Engineer: The design is an antibody Fv against an RsaL-like HTH domain-containing protein from Rhodocyclales.

Target: MARKGRAKVCKAITDPQTYRQATGLNQSAFWAPLGVTQSGGSRYESTGRAIPTPVALLLVLRDQGIINDEILEEARRTVDASRG

Starting design: VH: QVQLVQSGAEVKKPGSSVKVSCKASGYNLDLQFINWVRQAPGQGLEWMGRVNLGNGNADYAEKFKKRVTITADKSTSTAYMELSSLRSEDTAVYYCARSTVVRGGLDYWGQGTLVTVSS VL: EIVLTQSPDFQSVTPKEKVTITCSANSAILLVYWYQQKPDQSPKLWVHGTSKLASGVPSRFSGSGSGTDFTLTINSLEAEDAATYYCHHFFGRRSTFGGGTKVEIK

Modelled complex:
């Protein structure tokens, strides 16, 4: 019976501060495209607070290069327009 | 400052392979992709694939998937594109160009490498 | 797969006139990038995120569009704008270019 490999760990989730610093972005620039405030992002980086699943999914997709911040910014315009 | 410097022009026979290099300079080269884009004489741009310099993971355009291998050597900050089973229609300028995990635009380009395939 | 169709393939335009270049996708996409390429040169990123001008791009250029239809506009053509312009789409580990639009000075 073939065994599937285990999913790879995403460092943006397990060590978001080190990951972000490697991007060269400050907290506001890194977290805002994901809909997370600077203070919210700071808590994910420093306190070990669990990253909510919707944000974690976006972190994985961005890390894999499936989406980028330009795509996220465009999608956010539709979110904003949908909320009126 | 990011710079991309490519290996020199090559003349190849049909059926052979070519390997073009692209050396990236600058820091924070992790989380960057080196994209390979070719342009046949008088023709448009054609995306071939990309590689993450930090982890070596590559993505390929379906058209090239069976003939191209794109790799990275993190210790030298160099990406490579190898195209096999060359045909005359593979004669083109091959560019490398950078994108990042946060930005998809190709903001820095190499100087291009002319590969000529002739009998 | 996404296919980008640019129109026109070529246009010759009198200086100071408006240039309009279109990029049509075969299904809805979120954004495009635009590149300028002069003869014997590497392409340059010109517009990112559909409408954001890259550093150093003159304000006479603008990008717009959504869904399947995107436009690059030069509101008053200058001699140095003669070039070939490409639209580009990226999503889901795949990338594609439009066929290009060559702009010449009449």
């Amino acid at each position: 019976m073939a065994r599937k490999g285990r999913a790879k760990v995403c460092k943006a989730i397990t060590d978001p501060q080190t990951y972000r610093q490697a991007t060269g972005l400050n907290q506001s620039a890194f977290w805002a495209p994901l809909g997370v405030t600077q203070s919210g992002g700071s808590r994910y980086e420093s306190t070990g607070r669990a990253i909510p699943t919707p944000v974690a999914l976006l972190l994985v997709l961005r890390d894999q290069g499936i989406i980028n911040d330009e795509i996220l910014e465009e999608a956010r315009r539709t979110v904003d327009a949908s909320r009126g | 400052q990011v710079q991309l410097v490519q290996s020199g022009a090559e003349v190849k026979k049909p059926g052979s392979s070519v390997k073009v290099s692209c050396k990236a300079s600058g820091y924070n080269l992790d989380l960057q992709f080196i994209n390979w884009v070719r342009q046949a004489p008088g023709q448009g741009l054609e995306w071939m694939g990309r590689v993450n310099l930090g982890n070596g993971n590559a993505d390929y355009a379906e058209k090239f998937k069976k003939r191209v291998t794109i790799t990275a050597d993190k210790s030298t900050s160099t990406a490579y594109m190898e195209l096999s089973s060359l045909r005359s229609e593979d004669t083109a300028v091959y560019y490398c160009a950078r994108s990042t995990v946060v930005r998809g635009g190709l903001d820095y380009w190499g100087q291009g490498t002319l590969v000529t395939v002739s009998s | 797969e996404i296919v980008l169709t640019q129109s026109p393939d070529f246009q010759s335009v009198t200086p100071k006139e408006k240039v309009t270049i279109t990029c049509s996708a075969n299904s809805a996409i979120l954004l495009v990038y635009w590149y300028q390429q002069k003869p014997d040169q590497s392409p340059k990123l010109w517009v990112h995120g559909t409408s954001k001008l890259a550093s150093g791009v003159p304000s006479r250029f603008s990008g717009s569009g959504s869904g399947t239809d995107f436009t690059l506009t030069i509101n008053s053509l200058e001699a140095e704008d003669a070039a070939t312009y490409y639209c580009h789409h990226f999503f889901g580990r795949r990338s594609t270019f439009g066929g290009g639009t060559k702009v010449e000075i009449k």

How does it sit?

Analyst: Every structure and binding effect here comes from computation, not experiment. Numbering is sequential along each chain, and residues without a chain label are the target's.

The antibody surrounds the Gly65 to Asn68 loop and the following helix. Heavy-chain Phe33 and Arg50 meet Gly65, CDR-H3 reaches Asp69 and Glu70, and light-chain residues cover Ile66, Glu70 and Ile71. Heavy-chain Leu31 rests against Tyr19, Ala22 and Thr23.

Engineer: What does heavy-chain Gly104Ser do?

Analyst: The glycine's backbone hydrogen-bonds to Glu70. This candidate ranks worse than the start. No reliable binding arrangement emerges, so I can only suggest that a side chain crowds or reshapes CDR-H3.

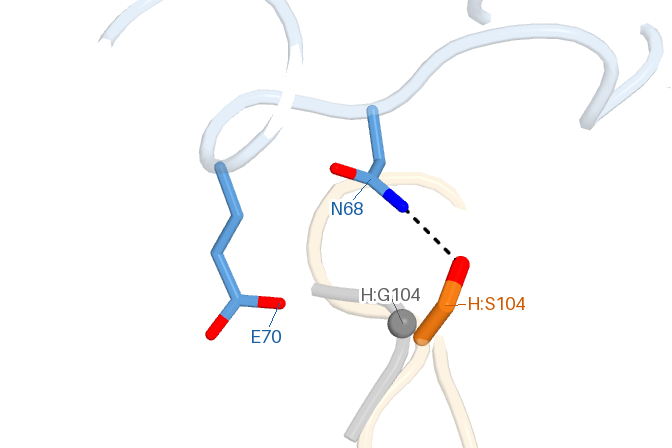
Heavy-chain Gly104Ser near Asn68 and Glu70, with the old side chain gray, the new one orange and target residues blue. These views use one predicted model apiece and draw its polar contacts as dashes; the description keeps to bonds found in a majority of the models.

Engineer: And heavy-chain Arg103Phe + light-chain Tyr33Arg + light-chain Gly92Val?

Analyst: The arginine grazes Asn68 and Glu70, the tyrosine hydrogen-bonds to both, and the glycine pairs backbones with Ile66. The predicted effect is negative. The antibody's placement becomes uncertain, and no single change can be blamed.

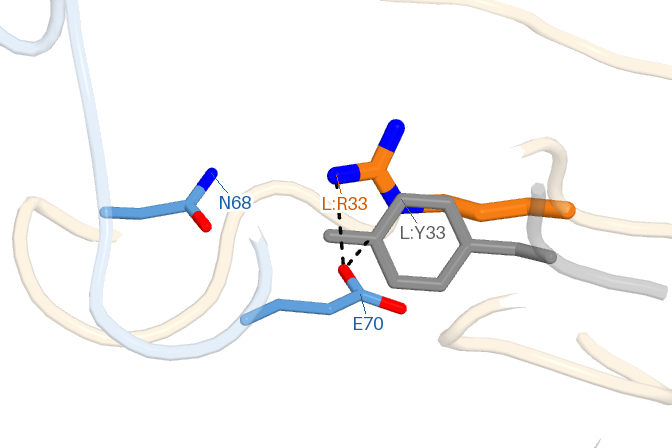
Light-chain Tyr33Arg with target Asn68 and Glu70.

Engineer: What about heavy-chain Asn28Tyr?

Analyst: This CDR-H1 asparagine lightly contacts Ala22 and Gly24. Computed binding stays about level, so the start remains the running best. Tyrosine only brushes Ala22, apparently finding little surface for its ring.

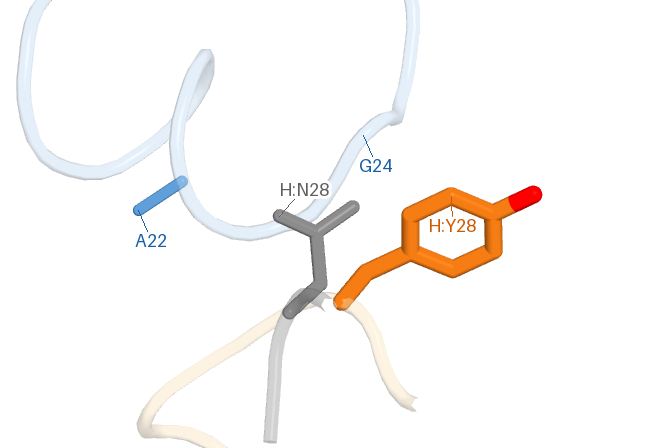
Heavy-chain Asn28Tyr with target Ala22 and Gly24.

Engineer: How does heavy-chain Val102Thr fare?

Analyst: The CDR-H3 valine lies against Leu25 and Asp69, sharing a backbone hydrogen bond with the latter. The modelled interaction gets stronger, making this the running best. Threonine keeps those contacts and adds packing against Arg62, although light-chain His48 loses its hydrogen bond to Glu70. A similarly shaped but more polar side chain may suit these charged neighbours.

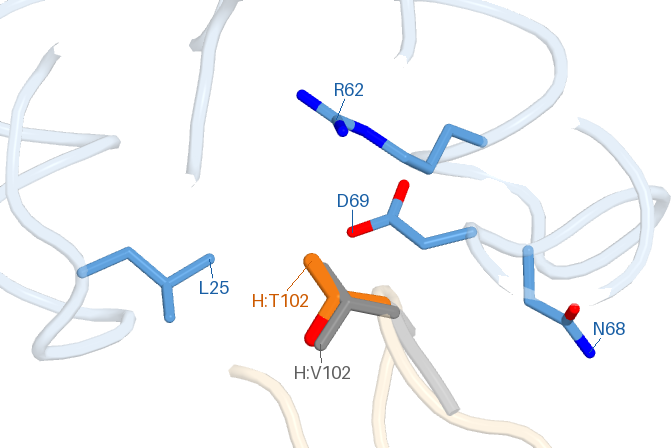
Heavy-chain Val102Thr with target Leu25, Arg62, Asn68 and Asp69.

Engineer: On that design, what does light-chain Tyr33Phe do?

Analyst: The CDR-L1 tyrosine hydrogen-bonds to Asn68 and Glu70 while leaning on Glu70. Computed binding goes down. Phenylalanine preserves the packing but neither bond, which points to the hydroxyl's value. Elsewhere, light-chain Phe90 gains contact with Asn68, and heavy-chain Asn28 loses a hydrogen bond to Ala22.

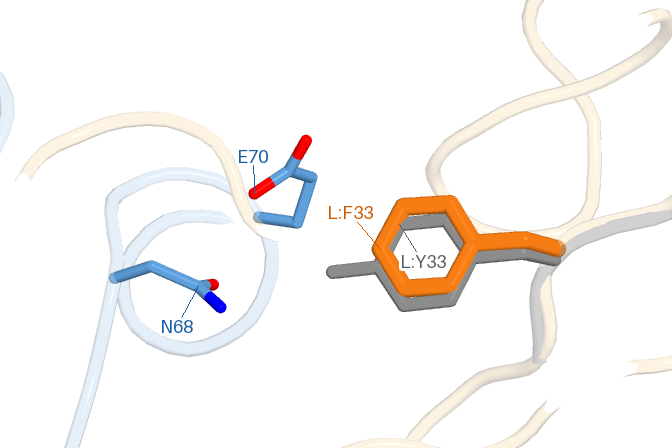
Light-chain Tyr33Phe with target Asn68 and Glu70.

Engineer: And heavy-chain Tyr27Gln + heavy-chain Arg50Ile + light-chain Tyr33Gly?

Analyst: Heavy-chain Tyr27 skims Gln21, the arginine hydrogen-bonds to Gly65's backbone, and light-chain Tyr33 holds Asn68 and Glu70. The candidate ranks worse. None of the replacements keeps a stable contact. Light-chain His48 and Gly49 pick up bonds to Glu70, but these seemingly cannot offset the combined losses.

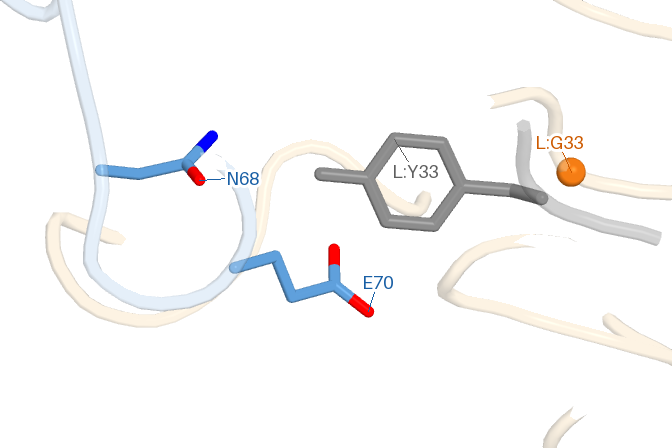
Light-chain Tyr33Gly with target Asn68 and Glu70.

Engineer: What happens with light-chain Phe91Arg?

Analyst: This CDR-L3 ring rests on Ile71. The modelled interaction gets weaker. Arginine finds no lasting partner, light-chain Gly92 loses its bond to Ile66, and heavy-chain Thr102 leaves Leu25 and Arg62, though light-chain His48 regains Glu70. A charged group is probably poor cover for hydrophobic Ile71.

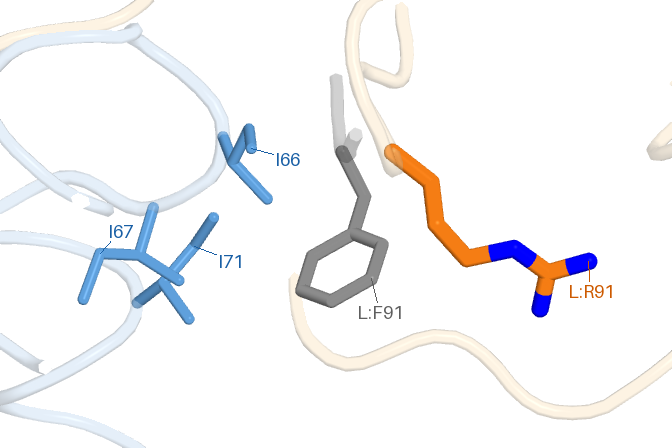
Light-chain Phe91Arg with target Ile66, Ile67 and Ile71.

Engineer: What about heavy-chain Thr102Gly + heavy-chain Arg103Ser + light-chain Arg93Ile?

Analyst: The threonine contacts Leu25, Arg62 and Asp69, heavy-chain Arg103 lies against Glu70, and light-chain Arg93 against Ile66. The predicted effect is negative. Glycine makes only glancing contacts and isoleucine none that persist. Serine hydrogen-bonds to Glu70, but heavy-chain Gly104 stops doing so, and heavy-chain Val101 takes over Arg62 and Asp69. CDR-H3 appears to shift, though the changes' contributions cannot be separated.

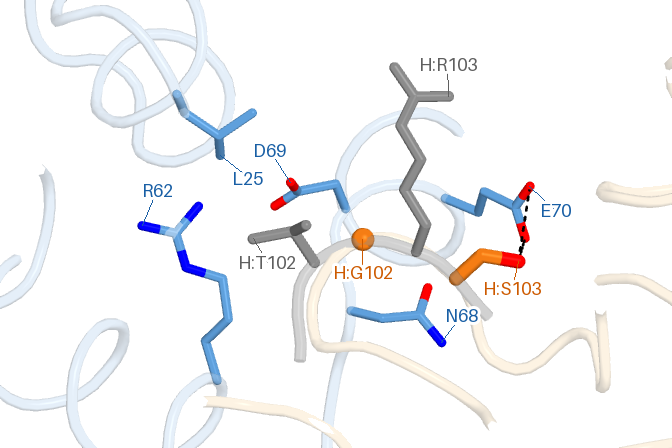
Heavy-chain Thr102Gly + heavy-chain Arg103Ser with target Leu25, Arg62, Asp69 and Glu70.

Engineer: And heavy-chain Asn52Lys?

Analyst: This CDR-H2 asparagine has no consistent target contact. Computed binding goes up, and the change joins the running best. Lysine forms a salt bridge with Asp63 and hydrogen-bonds to its backbone, so added reach and positive charge probably explain the gain. Meanwhile, light-chain His48 regains its Glu70 bond and heavy-chain Thr102 loses Leu25.

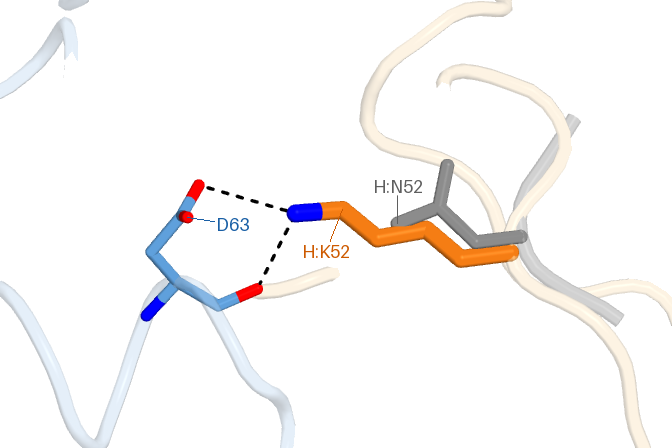
Heavy-chain Asn52Lys with target Asp63.

Engineer: What does heavy-chain Gln32Ser do?

Analyst: The CDR-H1 glutamine has no regular partner on the target. The candidate ranks about the same and is not kept. Serine has none either, suggesting this side chain matters little to the interface.

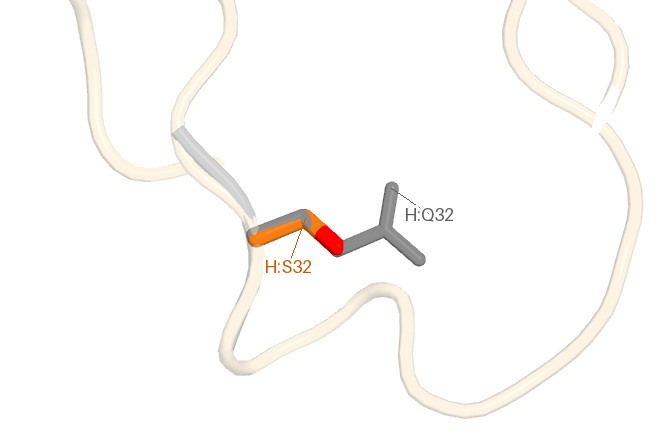
Heavy-chain Gln32Ser, with no target residue near enough to draw.

Engineer: And nearby heavy-chain Asp30Glu?

Analyst: The aspartate makes no sustained target contact. The predicted effect is roughly neutral, so aspartate stays. The longer glutamate forms a salt bridge with Lys11, but the cost of ordering and desolvating it may cancel the benefit.

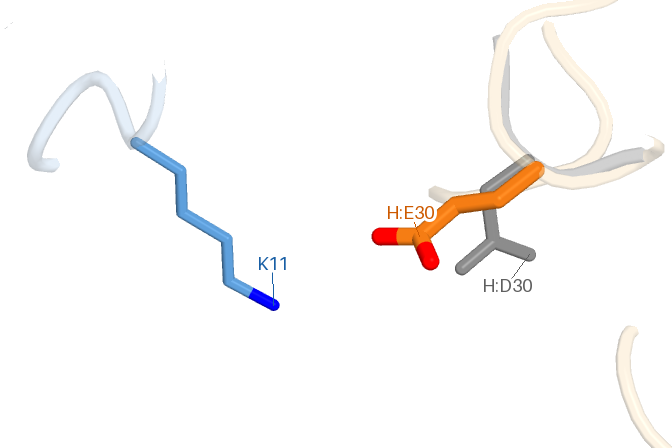
Heavy-chain Asp30Glu with target Lys11.

Engineer: How about heavy-chain Arg50Asn?

Analyst: This CDR-H2 arginine lies against Gly65 and hydrogen-bonds to its backbone. The modelled interaction gets weaker. Asparagine loses both contacts, probably being too short. Light-chain Arg93 also trades its Ile66 packing for a backbone bond to Gly65, and heavy-chain Asn28 meets Thr23.

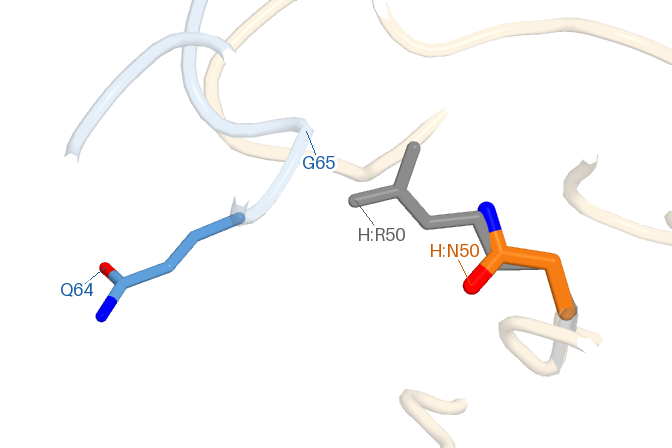
Heavy-chain Arg50Asn with target Gln64 and Gly65.

Engineer: What comes of heavy-chain Tyr27Val?

Analyst: The CDR-H1 tyrosine now just grazes Ala22. Computed binding is essentially unchanged, and the running best stands. Valine does not engage the target, so the ring was probably contributing little.

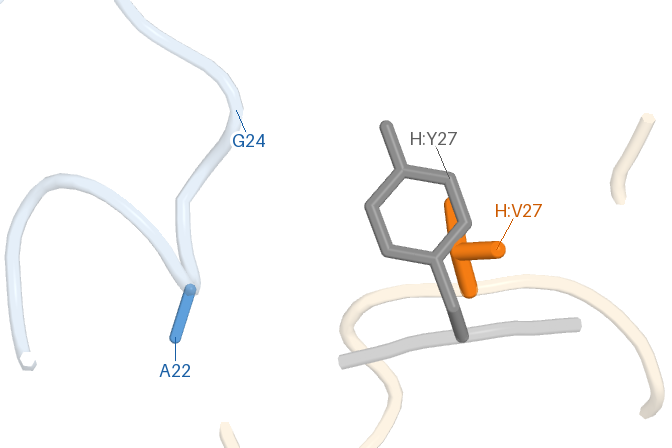
Heavy-chain Tyr27Val with target Ala22 and Gly24.

Engineer: And heavy-chain Tyr27Arg + heavy-chain Asn28Arg + light-chain Leu30Phe?

Analyst: The tyrosine brushes Ala22, the asparagine sits against Ala22 and bonds to its backbone, and the CDR-L1 leucine touches Glu74. The predicted effect is positive, and all three enter the running best. Heavy-chain Arg27 has no stable contact, heavy-chain Arg28 lies along Ala22 and Gly24 without the hydrogen bond, and light-chain Phe30 spans Ile71 and Glu74. Broader packing is a plausible reason, but no change can be credited alone.

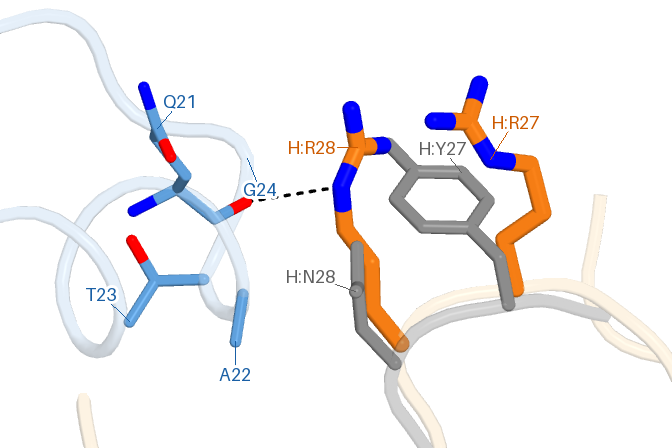
Heavy-chain Tyr27Arg + heavy-chain Asn28Arg with target Gln21, Ala22, Thr23 and Gly24.

Engineer: What about light-chain Gly92Phe?

Analyst: This CDR-L3 glycine shares a backbone hydrogen bond with Ile66. The candidate ranks worse. Phenylalanine keeps the bond and even adds packing against Ile66, so the contacts do not explain the result.

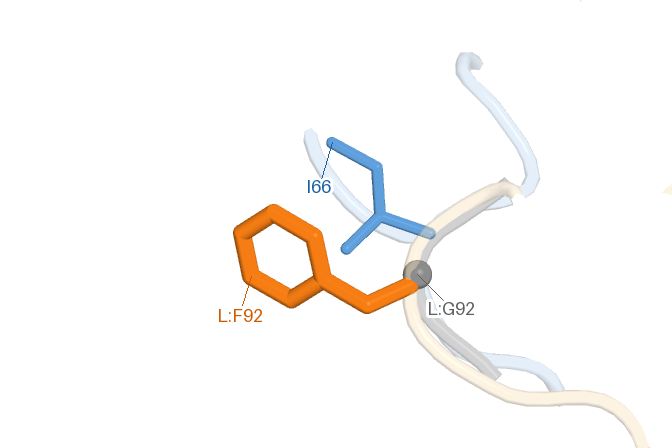
Light-chain Gly92Phe with target Ile66.

Engineer: And light-chain Gly92Gln?

Analyst: The starting point is the same glycine bonded to Ile66. Computed binding goes down. That bond survives, but heavy-chain Leu31 loses Thr23, heavy-chain Arg50 loses a bond to Gln64's backbone, and light-chain Phe90 loses Gly65. Together, the replacements suggest this loop needs glycine's small size or backbone freedom.

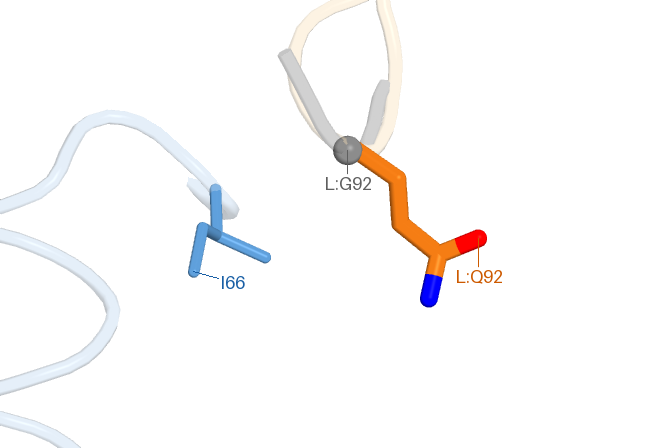
Light-chain Gly92Gln with target Ile66.

Engineer: How does heavy-chain Ala58Tyr fare?

Analyst: This CDR-H2 alanine does not engage the target. The modelled interaction holds about steady, and the change is left out. Tyrosine finds no partner either, presumably sitting too far away.

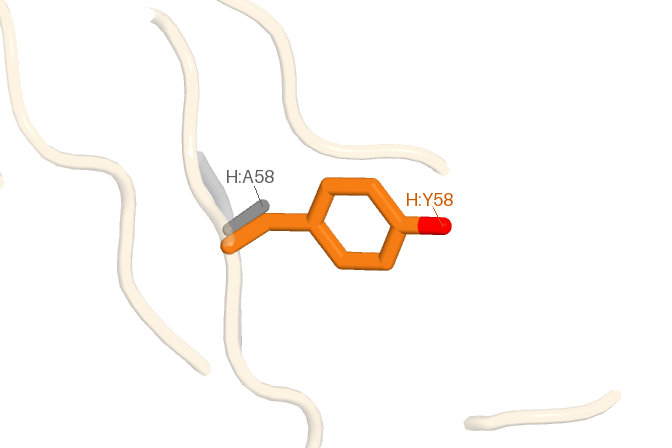
Heavy-chain Ala58Tyr, with no target residue near enough to draw.

Engineer: What does heavy-chain Phe33Gly do?

Analyst: The CDR-H1 ring lies over Gly65. This candidate ranks far worse. Glycine loses that contact, and heavy-chain Arg50 loses its Gly65 packing and Gln64 bond. New contacts from heavy-chain Thr102 to Leu25 and light-chain Arg93 to Gly65 do not compensate. The ring probably both covers the exposed target backbone and braces the arginine.

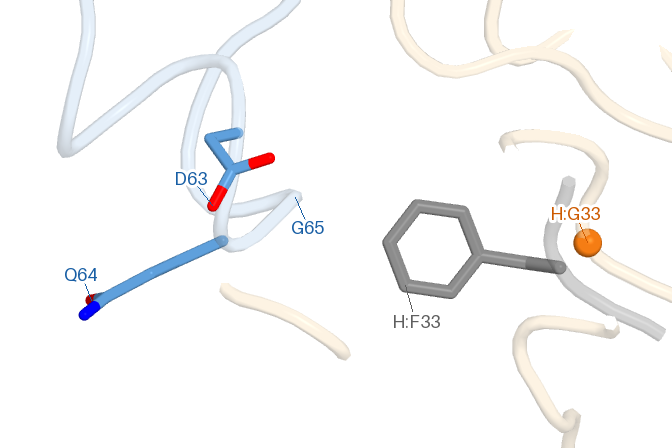
Heavy-chain Phe33Gly with target Asp63, Gln64 and Gly65.

Engineer: Which design is best overall?

Analyst: The one carrying heavy-chain Tyr27Arg + Asn28Arg + Asn52Lys + Val102Thr, with light-chain Leu30Phe. It ranks far better than the start, and its interface is predicted with confidence.

Final design: VH: QVQLVQSGAEVKKPGSSVKVSCKASGRRLDLQFINWVRQAPGQGLEWMGRVKLGNGNADYAEKFKKRVTITADKSTSTAYMELSSLRSEDTAVYYCARSTVTRGGLDYWGQGTLVTVSS VL: EIVLTQSPDFQSVTPKEKVTITCSANSAIFLVYWYQQKPDQSPKLWVHGTSKLASGVPSRFSGSGSGTDFTLTINSLEAEDAATYYCHHFFGRRSTFGGGTKVEIK

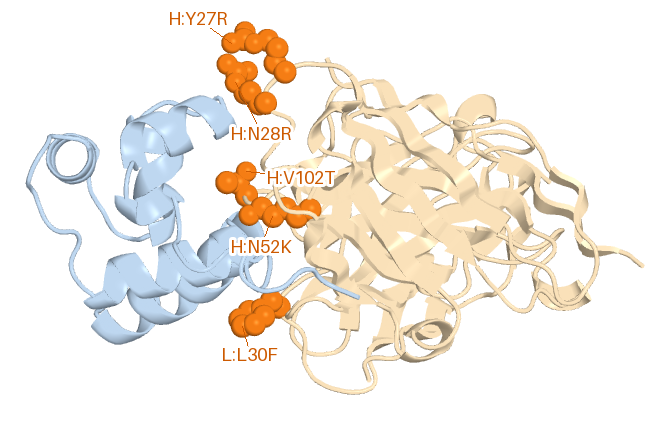
The whole final complex, with the target pale blue, the binder pale orange and side chains that differ from the start as orange spheres.

Engineer: What does this target want from a binder?

Analyst: Around Asp63 to Gly65, the predictions favor an aromatic ring at heavy-chain 33, a long hydrogen-bond donor like arginine at heavy-chain 50, and lysine at heavy-chain 52. Beside Arg62 and Asp69, they prefer threonine to valine at heavy-chain 102. Asn68 and Glu70 suit the hydroxyl of light-chain Tyr33, while Ile71 suits hydrophobic cover from light-chain Phe91. Light-chain Phe30 and the arginines at heavy-chain 27 and 28 are supported only as a group.

The predictions argue against adding side chains at heavy-chain Gly104 or light-chain Gly92, placing a charge against Ile71, shortening heavy-chain Arg50 and, above all, removing the ring of heavy-chain Phe33. Single changes at the rim offer little computed gain, even when they add a salt bridge.